A patch of beta strands and loops, with charged side chains scattered among small and nonpolar ones, poses a chemical problem: a binder must cover it closely without stripping polar groups of water and leaving them unpaired. Here the patch belongs to the archaeal UPF0201 protein A3K60_05260, and the binder is a nanobody. All structures and outcomes are computed, and no affinity is measured.

Target: MLIVRLSARCYPTESKDKVEKAIRSIFPNVKFEGDDPIHGTSSSIEMFSELLKRQRIRNAARAVLRRGTINRTTVFKLNKQVAAVGKISFSQESHALGDIEVAFESDDIDALIESVAPDTRRIDAS

Starting nanobody: EVQLVESGGGVVQPGGSLRLSCVASRITSVIFSMAWYRQTPGNQRDWLATIMVLGNGYYADSVKGRFTVSRDNAKNTVYLQMNSLRPEDTALYYCRDSWGRYWGQGTLVTVSS

Here is the predicted structure of the unmutated complex.
Amino acid sequence: MLIVRLSARCYPTESKDKVEKAIRSIFPNVKFEGDDPIHGTSSSIEMFSELLKRQRIRNAARAVLRRGTINRTTVFKLNKQVAAVGKISFSQESHALGDIEVAFESDDIDALIESVAPDTRRIDAS
Amino acid sequence: EVQLVESGGGVVQPGGSLRLSCVASRITSVIFSMAWYRQTPGNQRDWLATIMVLGNGYYADSVKGRFTVSRDNAKNTVYLQMNSLRPEDTALYYCRDSWGRYWGQGTLVTVSS
Repeated sequence: MLIVRLSARCYPTESKDKVEKAIRSIFPNVKFEGDDPIHGTSSSIEMFSELLKRQRIRNAARAVLRRGTINRTTVFKLNKQVAAVGKISFSQESHALGDIEVAFESDDIDALIESVAPDTRRIDAS
Repeated sequence: EVQLVESGGGVVQPGGSLRLSCVASRITSVIFSMAWYRQTPGNQRDWLATIMVLGNGYYADSVKGRFTVSRDNAKNTVYLQMNSLRPEDTALYYCRDSWGRYWGQGTLVTVSS
């Protein structure tokens, strides 16, 4: 069973609708609650996986997801401004308007990471 | 299901400090975001601070600069460090998970001479 949980600040200078739209560009089926922080849940990573593939960042994603793994969960940050243009950028530093914090929880976190971010060096050889 | 237990409340003089803890149990993953609230009799619970899963905290104006939120994900514990306490900080203090589904029982803080 896969659960996606996420949250993002919505500062007074930000539009809630724009922050939600940015998140939906990566997780289109997300259900939101709250105003600040905005909380989201989803059971789908299909668009997330597709964006990693289109942007050719699956090797970078695998490293981030492995680094963020605790037990059955991986936690990582996405750049909020990059998400606003429908793209994924993994944040390693804090930004002024905050980031989108994301957790994937799975019964088999290793299998999940391999499914969305396989080692593309092997795939490139075929 | 998740269970939240607050502790660390007590009686302290004005200007004093206390550190509250919120321990989560019956959890198979990390606690996502957590928030601290307080309540006086006859009033709604007031939001004080939230700590995000990666440790970034933010605060209500009434406590900014005096209160600090932190976490230890290995212990599934969130802390509220309260400094420069005032009589108006007297309240029952609660933690709450990021989805608002679980509340702790509360821990009483009394600031009085």

Numbering is sequential along each chain. Swaps are always in the nanobody, and each mutant is compared with its parent, the best design so far.

## Mutant 1

The swaps are Thr28 to Gly and Ser29 to Trp in CDR1, and Tyr58 to Gln in CDR2. Thr28 grazes the target's Arg72 and Glu105, Ser29 meets Glu105, and Tyr58 lies against Arg9 and Pro37. Predicted affinity falls. No reliable pose emerges to explain why.

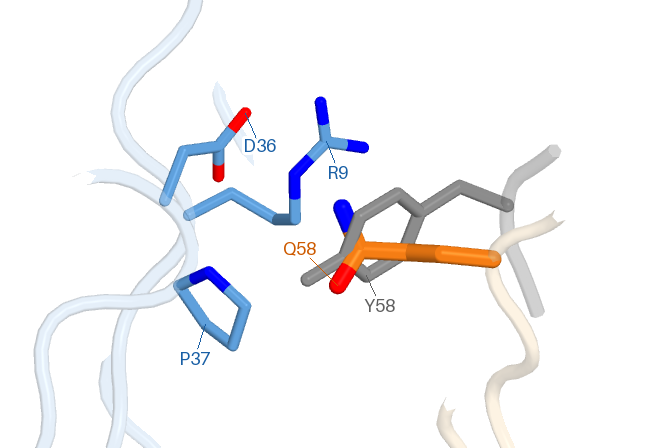
Tyr58 to Gln near Arg9, Asp36 and Pro37, with the old side chain gray, the new orange and target residues blue. In every panel, a dashed line is a polar contact in that particular model; the text goes by what most predictions agree on, which may be fewer bonds.

## Mutant 2

This mutant combines Thr28 to Tyr, Phe32 to Thr, Tyr58 to Leu and Ser98 to Gly. Phe32 covers the target's Arg5, Leu6, Ser7 and Ala103, while the backbone of Ser98, in CDR3, hydrogen-bonds to His39. Computed binding drops sharply. The pose is uncertain, but threonine probably covers less of the strands than a ring.

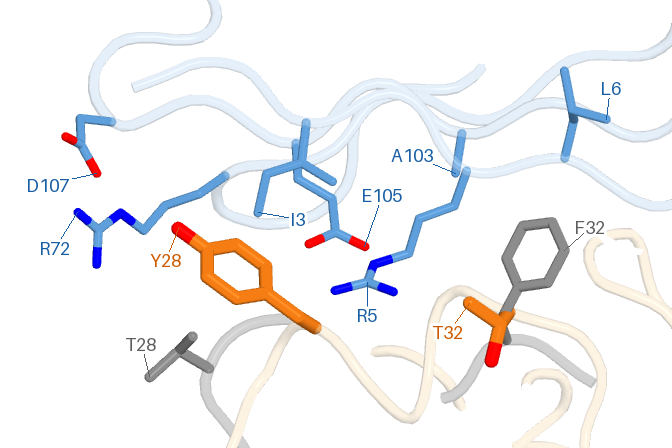
Phe32 to Thr and Thr28 to Tyr near the target's Arg5, Arg72, Ala103 and Glu105.

## Mutant 3

Ile27 to Lys, at a position without steady contact, joins Ser29 to Trp beside the target's Glu105 and Tyr58 to Gln beside Arg9 and Pro37. The modelled interaction is much weaker, with no dependable structure to suggest a cause.

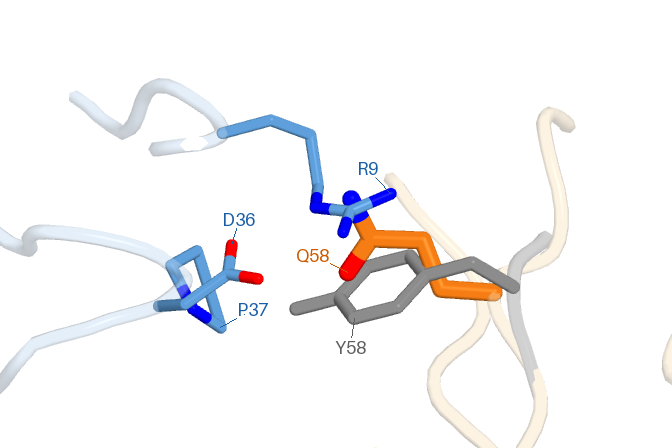
Tyr58 to Gln, overlaid on the parent's pose, near the target's Arg9, Asp36 and Pro37.

## Mutant 4

Thr28 to Pro and Asn56 to Tyr alter marginal contacts, the latter with the target's Ser94 and Glu101. Phe32 to Asn replaces the ring over the strands. Together they are expected to hurt badly. Placement is unresolved, though an amide may be a poor substitute for that nonpolar face.

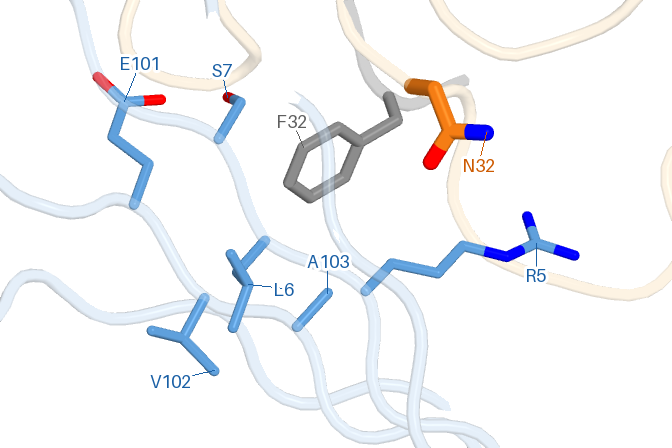
Phe32 to Asn, overlaid on the parent's pose, near the target's Arg5, Leu6, Ser7 and Ala103.

## Mutant 5

Phe32 to His and Ser98 to Asp accompany Met52 to Glu, in CDR2, where methionine rests on the target's Ser7, Ala8 and Glu101. Predicted affinity is far lower. The model settles on no pose, but a new carboxylate could repel Glu101.

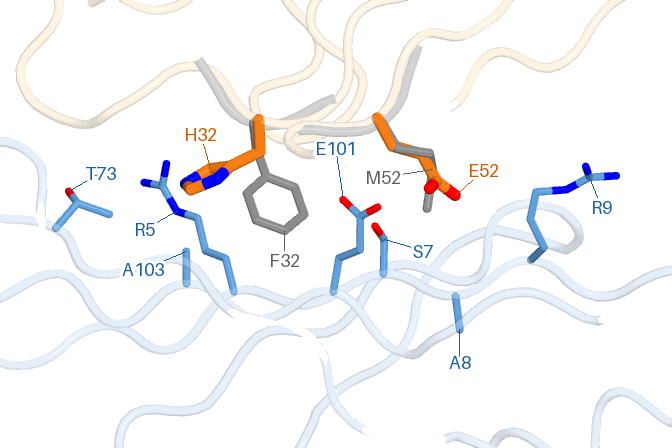
Phe32 to His and Met52 to Glu, overlaid on the parent's pose, near the target's Arg5, Ser7 and Glu101.

## Mutant 6

Thr28 to Ile comes with Phe32 to Ile and Met52 to Asn, replacing both residues that pack on the target's Ser7. Computed binding goes down steeply, leaving the geometry uncertain. Nonpolar character alone may be insufficient at position 32, although the other swaps could be responsible.

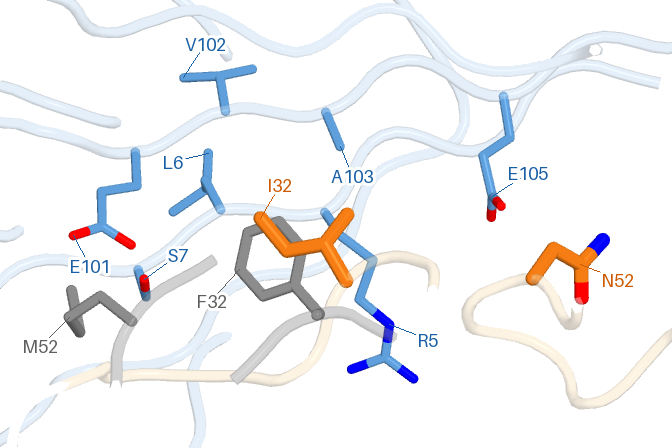
Phe32 to Ile and Met52 to Asn near the target's Arg5, Ser7, Glu101 and Ala103.

## Mutant 7

Here the swaps are Val53 to Ala, Leu54 to Gly and Ser98 to Arg. Val53 and Leu54 both touch the target's Val75 and hydrogen-bond to Glu101 through their backbones; Leu54 also reaches Phe76 and Lys77. The modelled interaction weakens greatly. No trustworthy pose remains, plausibly because the trimmed side chains uncover Val75.

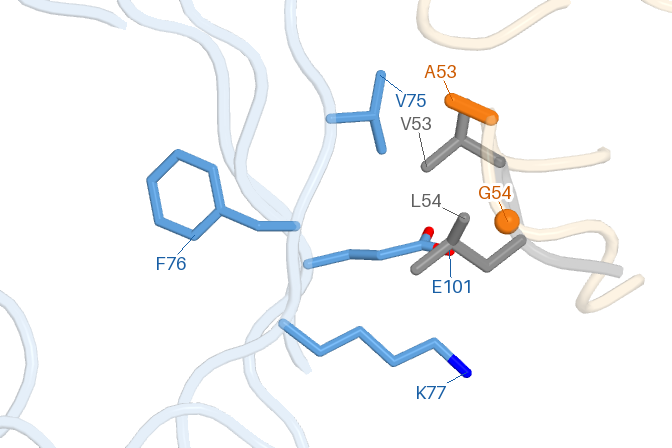
Leu54 to Gly and Val53 to Ala near the target's Val75, Phe76, Lys77 and Glu101.

## Mutant 8

Phe32 to Pro, Ser33 to Ala, Tyr58 to His and Ser98 to Gly span the three CDRs. Ser33 only brushes the target's Ser7, beside Phe32. Predicted affinity falls a long way. Contacts cannot be assigned, but proline both removes the aromatic face and constrains the backbone.

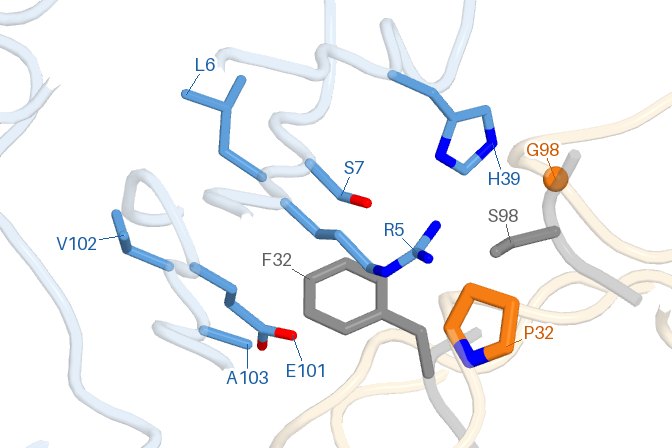
Phe32 to Pro and Ser98 to Gly near the target's Arg5, Ser7, His39 and Ala103.

## Mutant 9

Phe32 to Trp, Met52 to Phe and Leu54 to Phe enlarge residues packed on the target's strands, while Ser98 to Asn alters a neighbor of His39. The combination is expected to hurt. The pose is undetermined; bulky rings may fit these spots poorly.

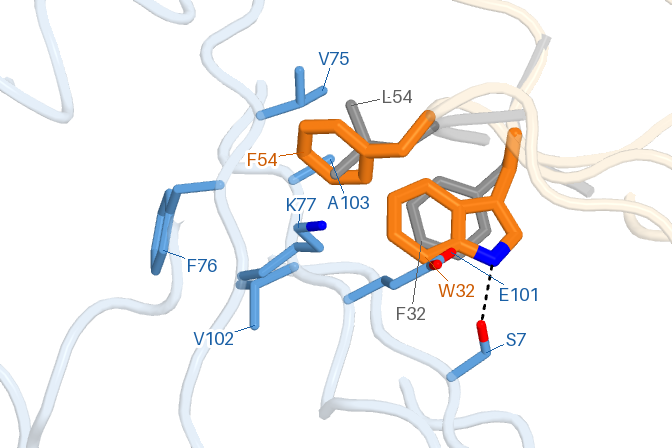
Phe32 to Trp and Leu54 to Phe near the target's Ser7, Val75, Lys77 and Ala103.

## Mutant 10

Ile27 to Lys, Thr28 to Gly and Ser29 to Trp remodel the stretch facing the target's Arg72 and Glu105, and Val53 to Ile lengthens a residue on Val75. Predicted affinity rises, and this mutant becomes the parent.

Gly28 forms a backbone-to-backbone hydrogen bond with Arg72, and Trp29 spreads over Met1, Arg72, Glu105 and Ser106. Ile53 keeps valine's contacts, while Lys27 has no steady partner. The nanobody's Val30 gains a backbone bond to Thr73, and its Arg26 forms a salt bridge with Glu105, albeit near the like-charged Arg5.

Glycine's flexibility may let the loop settle against the target. Yet mutant 1 also carries Gly28 and Trp29, so their value seems to depend on the accompanying swaps.

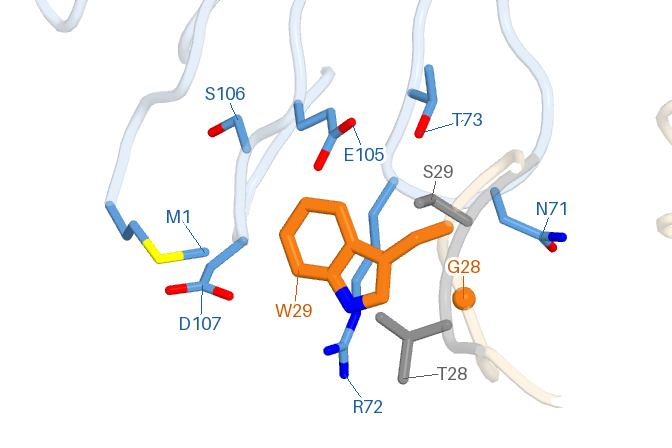
Ser29 to Trp and Thr28 to Gly near the target's Met1, Arg72, Glu105 and Ser106.

## Mutant 11

Trp29 to Tyr shrinks the ring on the target's Arg72, Leu54 to His changes the contact with Val75, Phe76 and Lys77, and Tyr58 to Thr shortens the neighbor of Arg9. Computed binding is far lower. Without a reliable pose, lost nonpolar coverage is only a guess.

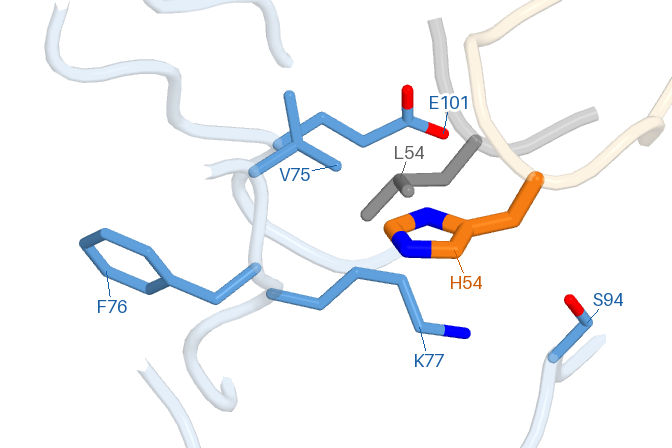
Leu54 to His near the target's Val75, Phe76, Lys77 and Glu101.

## Mutant 12

Trp29 to Leu, Phe32 to His and Met52 to Glu come with Trp99 to Tyr, in CDR3, where the indole lies on the target's His39, Gly40 and Thr41. The modelled interaction gets much weaker, and placement is unclear. As in mutant 5, Glu52 may repel the target's Glu101.

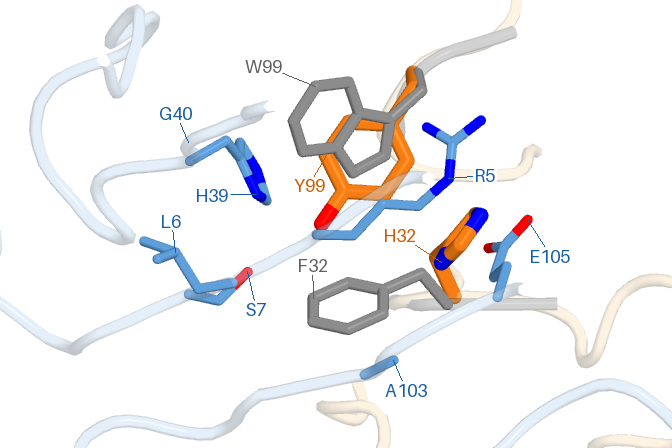
Trp99 to Tyr and Phe32 to His, overlaid on the parent's pose, near the target's Arg5, Ser7 and His39.

## Mutant 13

Ile53 to Leu and Leu54 to Thr reshape the pair on the target's Val75 and Glu101, while Tyr58 to Asp replaces the ring on Arg9 and Pro37. Predicted affinity plunges. No pose is secure, but threonine may be too short, and aspartate may repel the target's nearby Asp36.

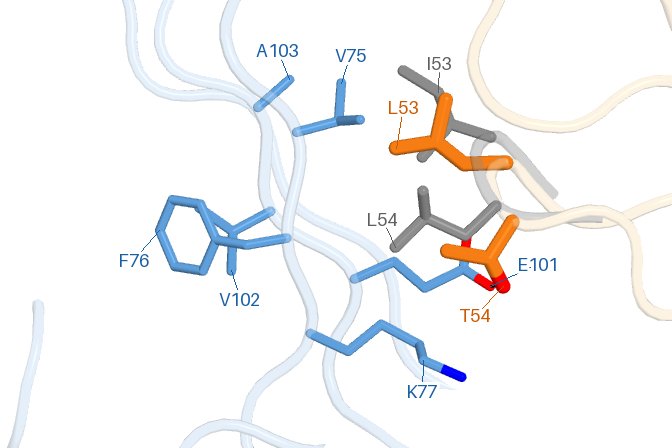
Leu54 to Thr and Ile53 to Leu near the target's Val75, Phe76, Lys77 and Glu101.

## Mutant 14

Phe32 to Trp and Tyr58 to Trp enlarge two contacting rings, Ile53 to Val restores the original residue, and Asn56 to His replaces a side chain now hydrogen-bonded to the target's Glu101. Computed binding goes down.

Trp32 keeps Arg5 and Ala103 but loses Leu6 and Ser7. His56 leaves Glu101 to pack on Arg9 and bond to Tyr11, while Val53 and Trp58 preserve the previous contacts. The Gly28 hydrogen bond and the Arg26 salt bridge disappear, suggesting that the larger ring at 32 may unseat CDR1.

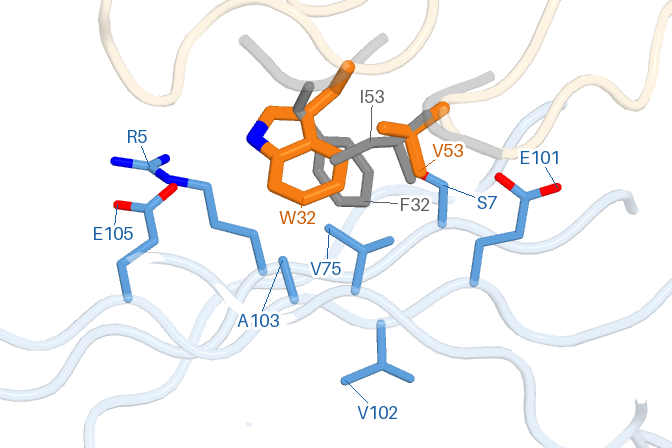
Phe32 to Trp and Ile53 to Val near the target's Arg5, Ser7, Val75 and Ala103.

## Mutant 15

The swaps are Ser33 to Asp, Asn56 to Thr and Tyr58 to Gln. In the parent, Ser33 skims the target's His39, Asn56 bonds to Glu101, and Tyr58 rests on Arg9 and Pro37. The modelled interaction gets stronger, and all three swaps carry forward.

Asp33 hydrogen-bonds to Ser7 and packs on His39. Thr56 retains the bond to Glu101, and Gln58 stays against Arg9 while bonding to Asp36. These polar pairings probably outweigh the loss of Ile53's backbone bond to Glu101. Gln58 also appears in mutants 1 and 3, so it is no guarantee by itself.

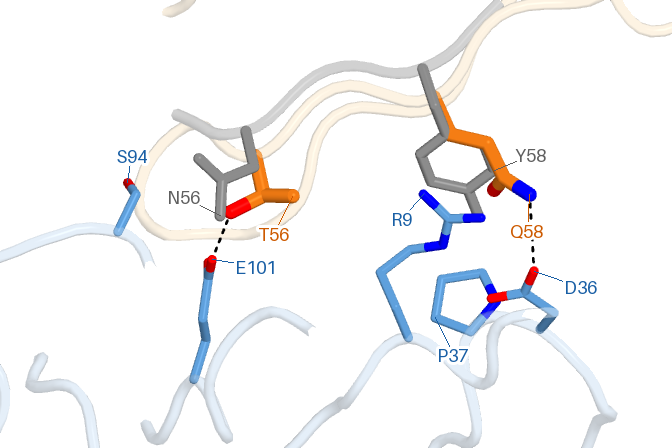
Tyr58 to Gln and Asn56 to Thr near the target's Arg9, Asp36, Pro37 and Glu101.

## Mutant 16

Arg26 to Ser removes a charge lying between the target's Glu105 and Arg5. Leu54 to Met alters the contact with Val75, Phe76 and Lys77, and Ser98 to Thr changes a light touch on His39. Predicted affinity is higher, making this the new parent.

Met54 keeps leucine's contacts, while Ser26 and Thr98 have no steady ones. The backbone of Lys27 now bonds to Arg72, and Phe32 reaches His39, although Asp33 no longer packs there and Trp99 leaves Thr41. Relief of repulsion from Arg5 may offset the lost salt bridge, but no swap is isolated.

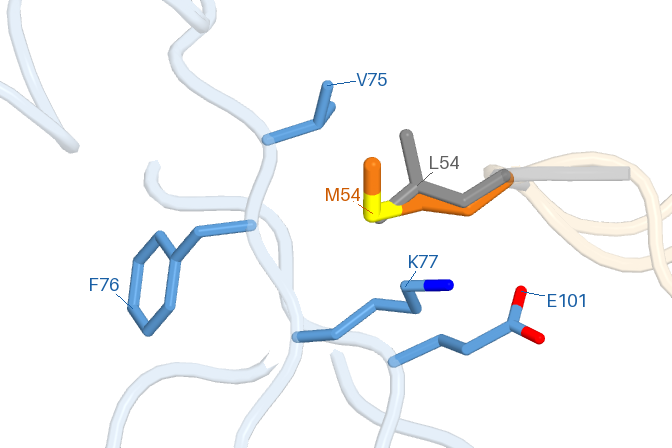
Leu54 to Met near the target's Val75, Phe76, Lys77 and Glu101.

## Mutant 17

Lys27 to Arg changes a residue whose backbone bonds to the target's Arg72. Ile53 to Asn replaces packing on Val75 and Glu101, and Gly55 to Asn adds a side chain beside Glu101. Computed binding drops heavily.

Arg27 keeps the bond, and Asn55 finds no steady partner. Asn53 gains a backbone bond to Glu101 but gives up the packing, while Asp33 bonds to His39 and Phe32 withdraws from it. The added hydrogen bonds apparently cannot replace nonpolar contact.

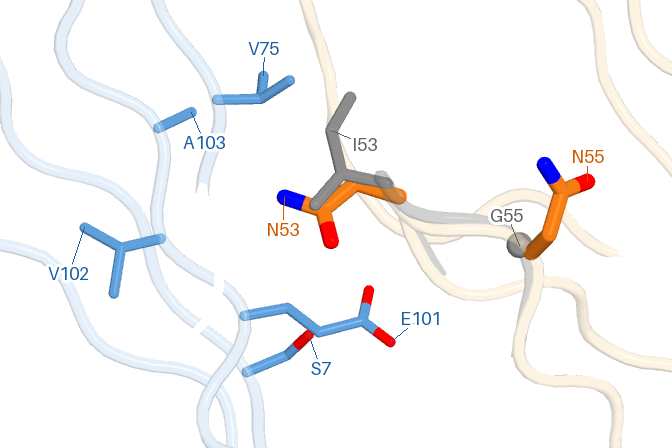
Ile53 to Asn and Gly55 to Asn near the target's Val75, Glu101 and Ala103.

## Mutant 18

Gly28 to Met, Val30 to Asn and Trp99 to Asn are combined. Gly28 bonds to the target's Arg72, Val30 packs on Ile70 and Thr73, and Trp99 now covers Glu33 and His39. The set is expected to hurt severely. The pose is unresolved, but two amides probably cannot reproduce that packing.

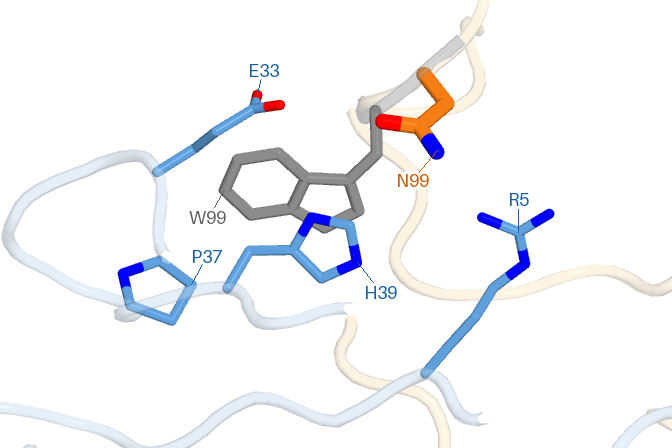
Trp99 to Asn, overlaid on the parent's pose, near the target's Glu33, Pro37 and His39.

## Mutant 19

Lys27 to Tyr, Val30 to Ser and Phe32 to Gly alter CDR1 where it meets the target's Arg72, Ile70 and the strand carrying Ser7, respectively. Predicted affinity is much lower.

The pose shifts. Tyr27 and Gly28 lack the bonds to Arg72, Gly32 merely grazes Arg5, and Trp99 leaves Glu33. Ser30 bonds to Arg5 and Thr73, Asp33 engages His39, and the nanobody's Thr50 meets Pro37, but these gains seem a poor exchange for the lost packing.

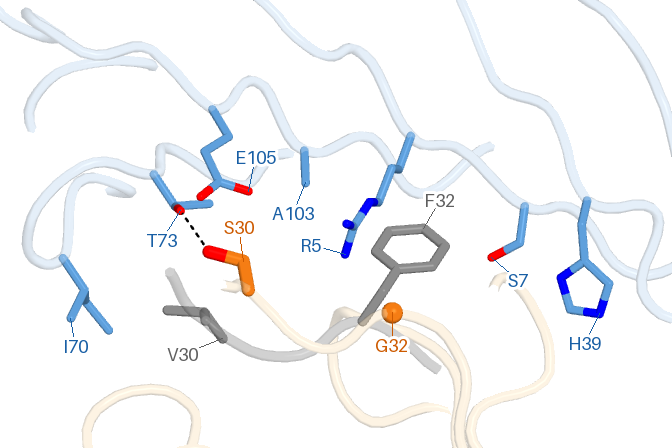
Phe32 to Gly and Val30 to Ser near the target's Arg5, Ser7, Ile70 and Thr73.

## What the predictions favor

Mutant 16 is the best design, with a confidently modelled interface and far higher predicted affinity than the start. It accumulates the swaps of mutants 10, 15 and 16.

Final nanobody: EVQLVESGGGVVQPGGSLRLSCVASSKGWVIFDMAWYRQTPGNQRDWLATIMIMGTGQYADSVKGRFTVSRDNAKNTVYLQMNSLRPEDTALYYCRDTWGRYWGQGTLVTVSS

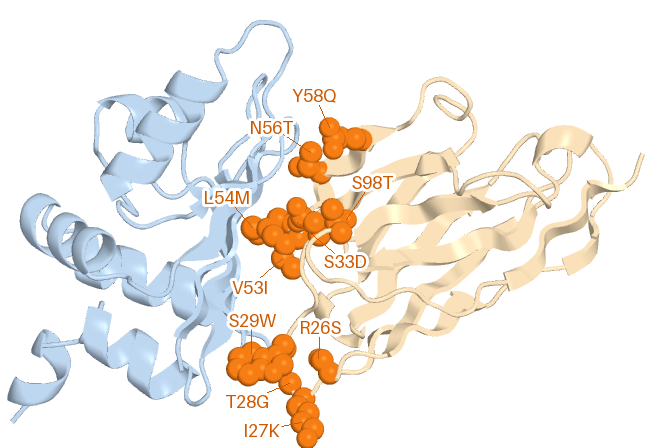
The final complex, with the target pale blue, the nanobody pale orange and side chains that differ from the start as orange spheres.

Because swaps always come in groups, the preference at each position is an inference. The predictions favor a nonpolar center: Phe32 over the target's Arg5, Ser7 and Ala103, a flexible Met52 on Ser7 and Ala8, valine or isoleucine at 53, and leucine or methionine at 54 against Val75. Trp99 covers the target's His39.

In CDR1, they favor Gly28 and Trp29 against Arg72, with Val30 on Ile70 and backbone bonds to Arg72 and Thr73. Polar side chains suit places where they find partners: Asp33 with the target's Ser7, Thr56 with Glu101, and Gln58 with Asp36.

The predictions argue against replacing Phe32, placing an acid at 52 near the target's Glu101, introducing rings at 52 or 54, or trading the packing at 30, 53, 54 and 99 for small or polar side chains.